# Reshaping a minibinder against a fasciclin

Target, fasciclin from Oscillatoriales: MDNLLNIVTHAGCFKTLLMALETASLVELLQAPGSYTILAPTDEAFVNIPANLINAWMEEIPKIKKIIRYHIILGDIRANDFLKLNVVETLEGSTIAVNTSNGIKVNDAKVIKADIIAENGVVHIIDKVLIPEGI

Starting 90-residue minibinder: MEEELTPEDIEELKDLARRAARFYEEHPEKGSYYAGGVRAAAELDGELGILPLYNALRLLARSPELREEAERHAELFRKLERAFERVRER

In silico complex, binder last:
């Protein structure tokens, strides 16, 4: 069974996310023993953000760290578990709203594929990048 | 001048996280999806470990069953929160 990093690396649709994880120095977390939930925006999710803004975030390390930490949740939160939740706390420290009335939405992003199980957590693929306040 | 977390403080925080993990393992209806993450947070070191450790201990403080335990360590939690905010800002 693959770890979280293997899943993100080998899927082929998370190139921008992987670059951001490397820049934020969070690659080791995805390999470590543990239990994390990754809300993983696809490369297509990043297309809606101006390239110059993405580049600015990569150059301002605290910003990219803040953004990426906002996609990481402590624990093994599967699709079925989201039905029990209205909010989740992120590694960044602020919260994400959960709405399960029509599929699963996390803030304004849809979970388009859920429950990709890793040995150290779970990946849910989302269709928009999550942006914490203050960015 | 704010006090920094000592190595002894960190070990006490990790011990609290391990106790919280045991609680979720023994009471899966209370939130079993947190147990593995909370346990693993106790084993990370350095700056990388401050974020998940703070997350894990916030869960302890929010749980009605564990809140009294969290309150007995309020000063330690304030030190951890200050450390978290420094890491969060970087």
């Amino acid at each position: 069974m693959d770890n979280l990093l293997n899943i993100v690396t080998h899927a082929g649709c998370f190139k921008t996310l992987l670059m951001a994880l490397e820049t934020a120095s969070l690659v080791e977390l995805l390999q470590a023993p543990g239990s994390y939930t990754i809300l993983a925006p696809t490369d297509e999710a990043f297309v809606n953000i101006p390239a110059n803004l993405i580049n600015a975030w990569m150059e301002e390390i605290p910003k990219i760290k803040k953004i990426i930490r906002y996609h990481i949740i402590l624990g093994d939160i599967r699709a079925n578990d989201f039905l029990k939740l209205n909010v989740v706390e992120t590694l960044e420290g602020s919260t994400i709203a959960v709405n399960t009335s029509n599929g699963i939405k996390v803030n304004d992003a849809k979970v388009i594929k859920a429950d990709i199980i890793a040995e150290n957590g779970v990946v849910h693929i989302i269709d928009k990048v999550l942006i914490p306040e203050g960015i | 001048m704010e006090e920094e977390l000592t190595p002894e403080d960190i070990e006490e925080l990790k011990d609290l996280a391990r106790r919280a993990a045991r609680f979720y393992e023994e009471h899966p209806e209370k939130g079993s999806y947190y147990a593995g993450g909370v346990r693993a947070a106790a084993e990370l070191d350095g700056e990388l470990g401050i974020l998940p450790l703070y997350n894990a201990l916030r869960l302890l403080a929010r749980s009605p069953e564990l809140r009294e335990e969290a309150e007995r360590h309020a000063e330690l939690f304030r030190k951890l929160e200050r450390a978290f905010e420094r890491v969060r800002e970087r």

In the starting model, binder helix 2 lay against target G34, D76, I77 and D81. Helix 3 covered a patch of target leucines (L29, L74, L91) and offered two arginines to target E89, while helix 4 reached target R69, E92 and G93. All structures and effects on binding here were computed, and none was tested at the bench.

## 1. P52T

Binder P52, in helix 3, rested on target L91. Threonine produced a large predicted gain and became the running best. It leaned on target L74, and binder E47 formed salt bridges with target K65 and R69. Removing proline, which lacks a backbone NH, may have let the helix settle better.

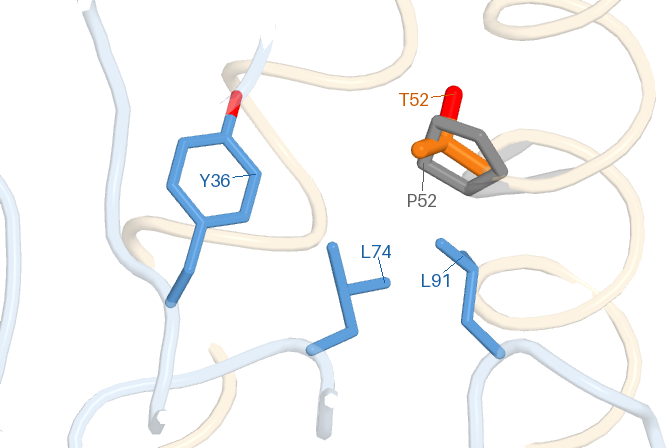
P52T near target Y36, L74 and L91, with the old side chain gray, the new one orange and target residues blue. Each close-up shows one of several predicted models, with close polar atoms joined by dashes; some don't hold up in repeat predictions, and the text doesn't count them.

## 2. Y34L, L44P, R88I

Binder Y34 (helix 2) and L44 (a loop) only grazed the target, whereas R88 (helix 4) bonded to target E92 through both side chain and backbone. The variant ranked far lower. Isoleucine lost those bonds, and binder V87 lost its backbone hydrogen bond to target R69, but no single replacement could be blamed.

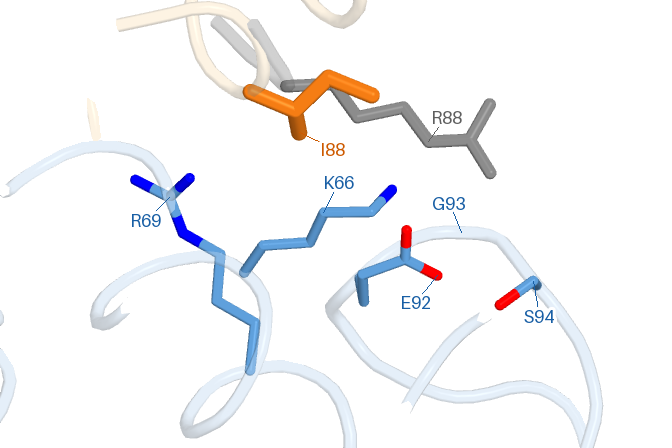
R88I beside target K66, R69 and E92.

## 3. R90K

The binder's last residue, R90, brushed target P62, K65 and R69. Lysine left the ranking essentially unchanged. It kept the charge and remained just as peripheral.

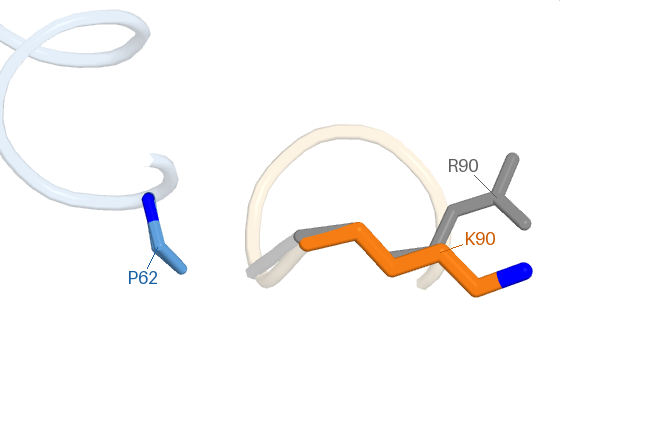
R90K near target P62.

## 4. R88F

Binder R88 paired with target E92, although it also sat near the like-charged K66. Phenylalanine ranked about level. Its ring lay on target R69, while binder E47 lost both salt bridges. New packing and relief of repulsion may have offset the losses.

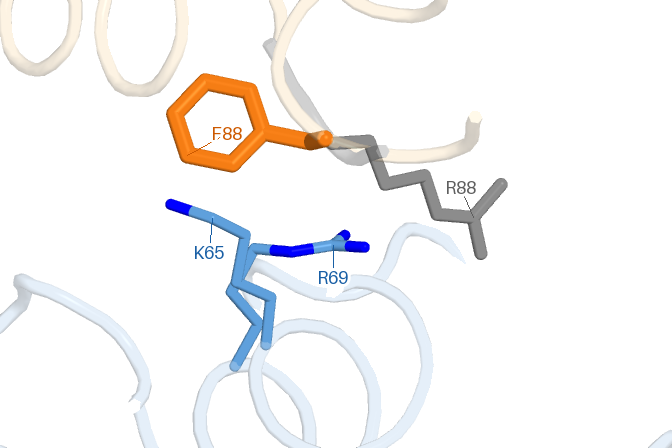
R88F near target K65 and R69, with the old binder superposed on the new pose.

## 5. E47N

Binder E47, in helix 3, bridged target K65 and R69. Asparagine was predicted to diminish binding. Shorter and uncharged, it held no lasting contact. This basic patch probably favored an acid, although the previous variant had lost the same bridges without a net penalty.

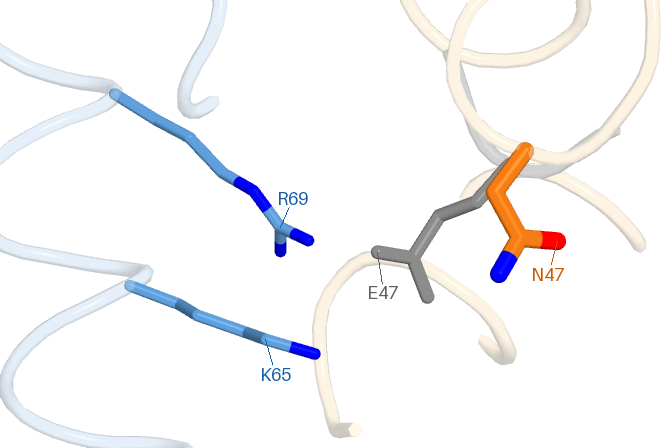
E47N facing target K65 and R69.

## 6. G37I

Binder G37, in helix 2, lay close to target S35, L74 and G75 with little contact. A predicted loss followed. Isoleucine reached L74 and G75, but binder Y33 lost its backbone bond to target D76 and its packing on D81, suggesting that the bulk wedged the helix away.

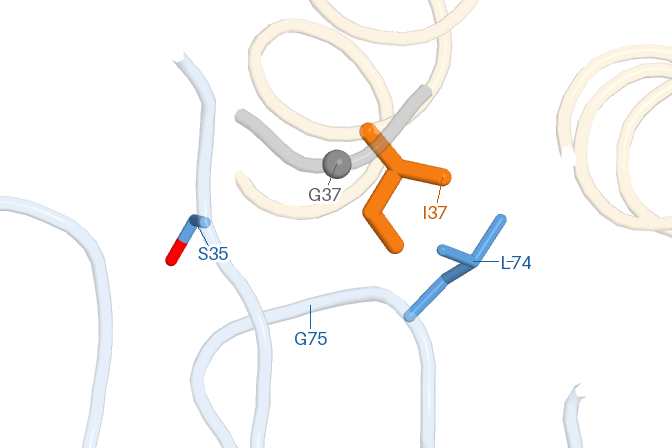
G37I beside target S35, L74 and G75.

## 7. Y34M

Binder Y34 skimmed target L74, G75, I77 and L85. Methionine made no appreciable difference to the prediction. It only grazed L74, so the tyrosine ring had apparently contributed little.

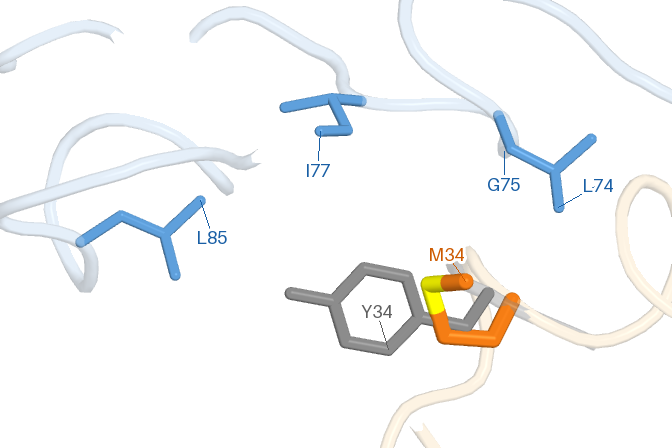
Y34M near target L74, G75, I77 and L85.

## 8. Y33R, Y34F, E47S

Binder Y33 packed on target I77 and D81, Y34 was marginal, and E47 held target K65 and R69. Together the replacements brought a large predicted loss. R33 kept the backbone bond to target D76 and paired with D81, while F34 took over I77, but S47 lost both salt bridges. Given E47N, removing the acid plausibly explained part of the drop.

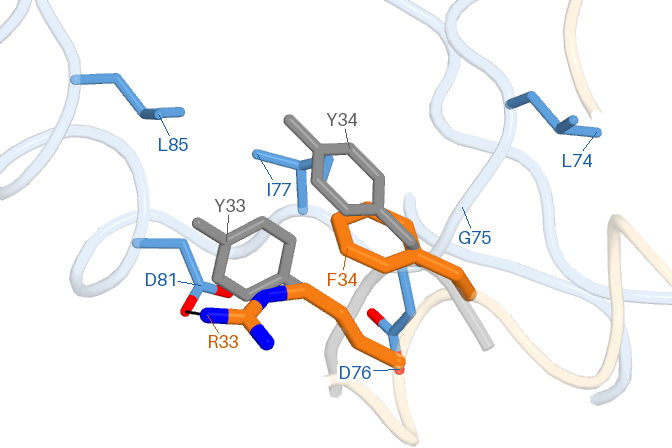
Y33R and Y34F near target D76, I77 and D81.

## 9. L59P, F84L, E89Q

Binder L59 (helix 3) lightly touched target E89. In helix 4, binder F84 covered target G93 and binder E89 grazed target P62. This combination ranked much lower. Leucine no longer reached G93, and the bond from binder V87 to target R69 disappeared. Proline may also have distorted helix 3, though these effects were not separated.

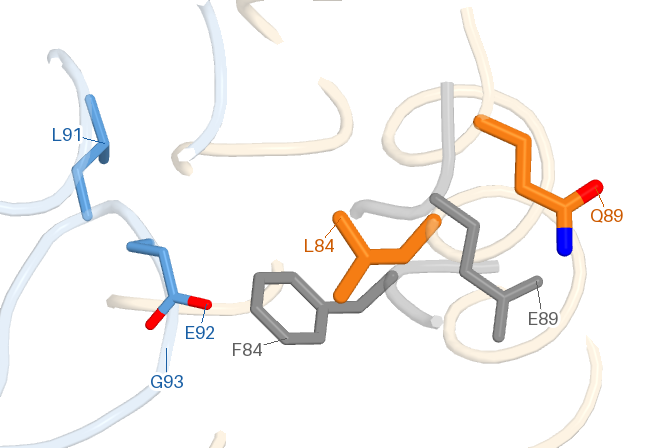
F84L and E89Q in the binder, with target L91, E92 and G93.

## 10. G36S, L48Y, R90E

Binder G36 (helix 2) grazed target G34 and S35, L48 (helix 3) packed on target E28, and R90 was peripheral. The trio was predicted to diminish binding. Serine hydrogen-bonded to target S35, while tyrosine bonded to the backbone of target S25 and rested on L26. These added contacts did not explain the decline.

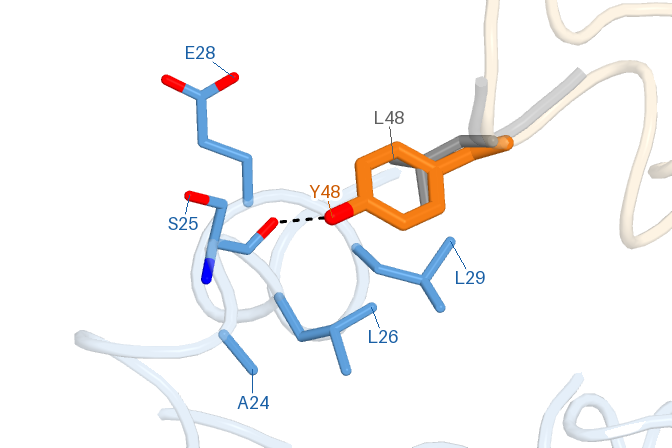
L48Y among target S25, L26, E28 and L29.

## 11. T52S

Binder T52 leaned on target L74. With serine, the ranking held roughly steady. The smaller side chain only brushed target L74 and L91, suggesting that the earlier gain owed more to removing proline than to threonine's methyl group.

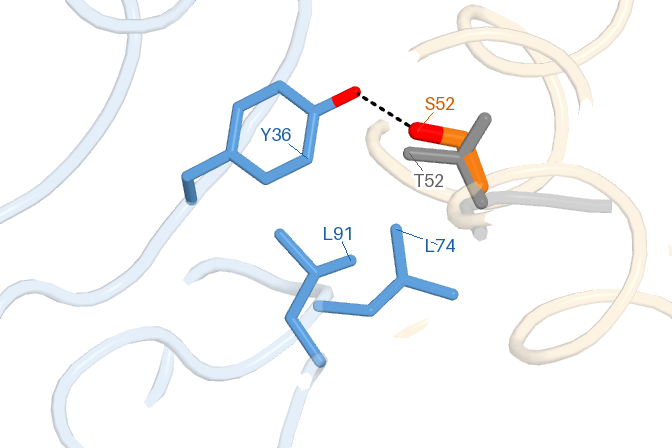
T52S near target Y36, L74 and L91.

## 12. L51Y

Binder L51, in helix 3, packed against target R69 and L91. Tyrosine caused a steep predicted loss. It kept both contacts and added a hydrogen bond to R69, but binder R58 lost several contacts along target E89, T90 and G93. The ring was probably too large to let the helix sit as before.

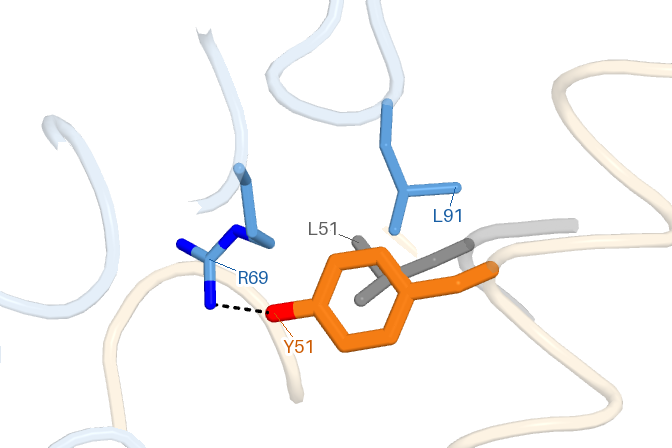
L51Y against target R69 and L91.

## 13. L48G, T52L, N55I

Along helix 3, binder L48 touched target E28, while T52 and N55 both met target L74. The variant ranked lower. L52 packed on target Y36 and L91, and I55 on L74 and L91, but G48 made no stable contact. Glycine's lost packing and flexibility, or crowding by the other two, could have been responsible.

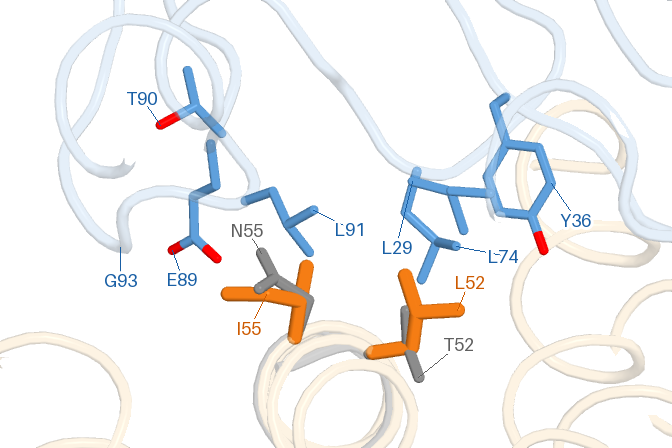
T52L and N55I near target Y36, L74 and L91.

## 14. R58H

Binder R58, in helix 3, formed a salt bridge with target E89 and bonded to the backbone of T90 and G93. Histidine was predicted to bind about as well. It hydrogen-bonded to E89, and binder N55 picked up the T90 backbone, perhaps compensating. Arginine's backbone contacts therefore looked dispensable.

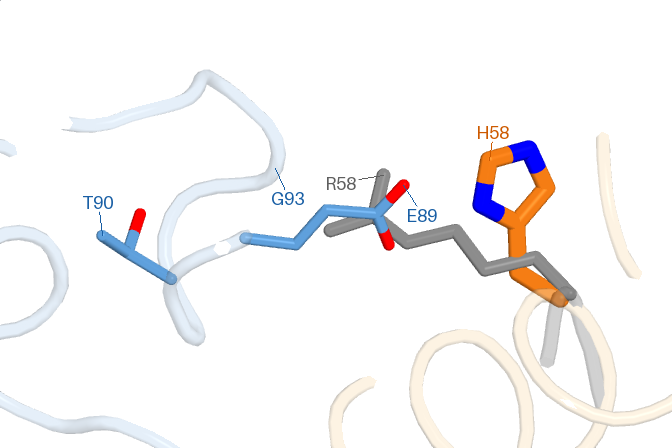
R58H beside target E89, T90 and G93.

## 15. R88H

Binder R88 held target E92 and packed on G93. Histidine led to a predicted loss. It kept the bond to the E92 backbone, packed on target K66 and bonded to R69, but the salt bridge went, as did binder V87's bond to R69. The tolerated phenylalanine had preserved that V87 bond, which might explain the difference.

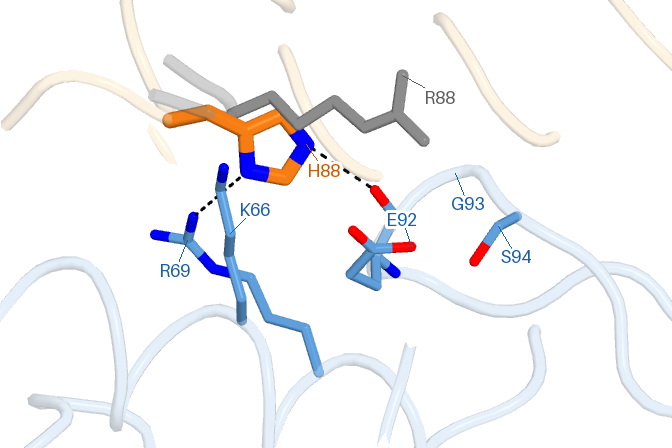
R88H among target K66, R69 and E92.

## 16. N55Q, L59I, E69L

Binder N55 packed on target L74, L59 grazed target E89, and E69 (helix 4) had no lasting target contact. The set was predicted to boost binding and became the running best. Q55 spanned target L74, T90 and L91 and bonded to the T90 backbone as binder R58 withdrew from it. I59 stayed marginal and L69 remained off the interface. Glutamine's longer reach was the likeliest cause, but was never tested alone.

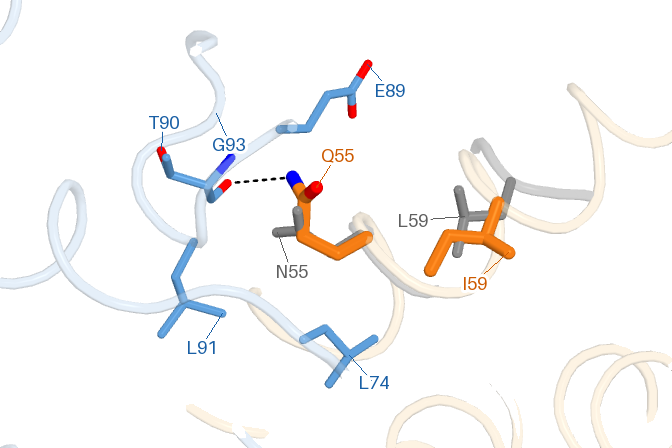
N55Q and L59I near target L74, T90 and L91.

## 17. A40G

Binder A40, in helix 2, pressed on target G34. Glycine ranked higher and was carried forward. It made little contact itself, but binder G36 gained a backbone-to-backbone hydrogen bond with target S35, and Q55 bonded to target E89. Removing the methyl group probably let the helix approach this loop more closely.

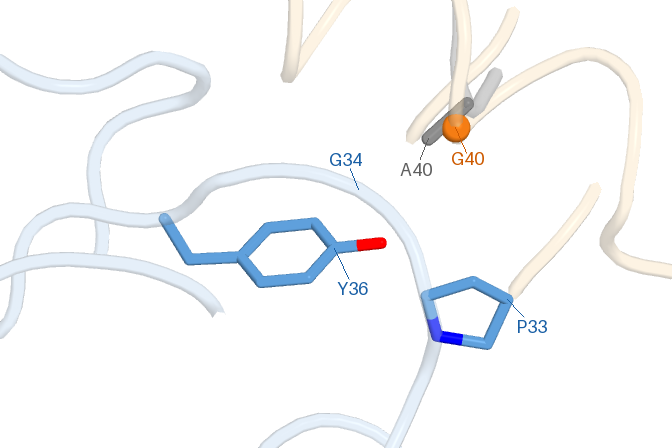
A40G beside target P33, G34 and Y36.

## What the predictions favored

The best design combined A40G, P52T, N55Q, L59I and E69L. It ranked far above the start, with a confidently modelled interface.

Final sequence: MEEELTPEDIEELKDLARRAARFYEEHPEKGSYYAGGVRGAAELDGELGILTLYQALRILARSPELRELAERHAELFRKLERAFERVRER

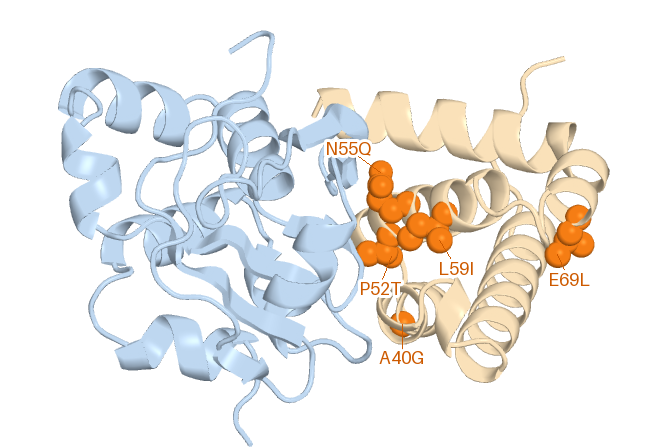
The final complex, with the target pale blue, the binder pale orange and side chains that differ from the start as orange spheres.

At the target's leucine patch, the predictions favored modest side chains on binder helix 3: leucine rather than tyrosine at 51, and threonine or serine rather than proline at 52. Glutamine at 55, packing while hydrogen-bonding, appeared to suit the patch's edge. The flanking charges favored polar partners, with binder E47 facing target K65 and R69, and R62 plus arginine or histidine at 58 facing target E89.

Helix 2 did best with glycine at 37 and 40, allowing backbone bonds from binder Y33 to target D76 and from G36 to target S35. On helix 4, the best design retained F84 over target G93 and V87's backbone bond to target R69, and position 88 accepted arginine or phenylalanine better than histidine. Binder positions 34 and 90 tolerated methionine and lysine, respectively. Above all, the predictions argued against proline at 52, removing the acid at 47, and adding bulk at 37 or 51, even when it brought new contacts.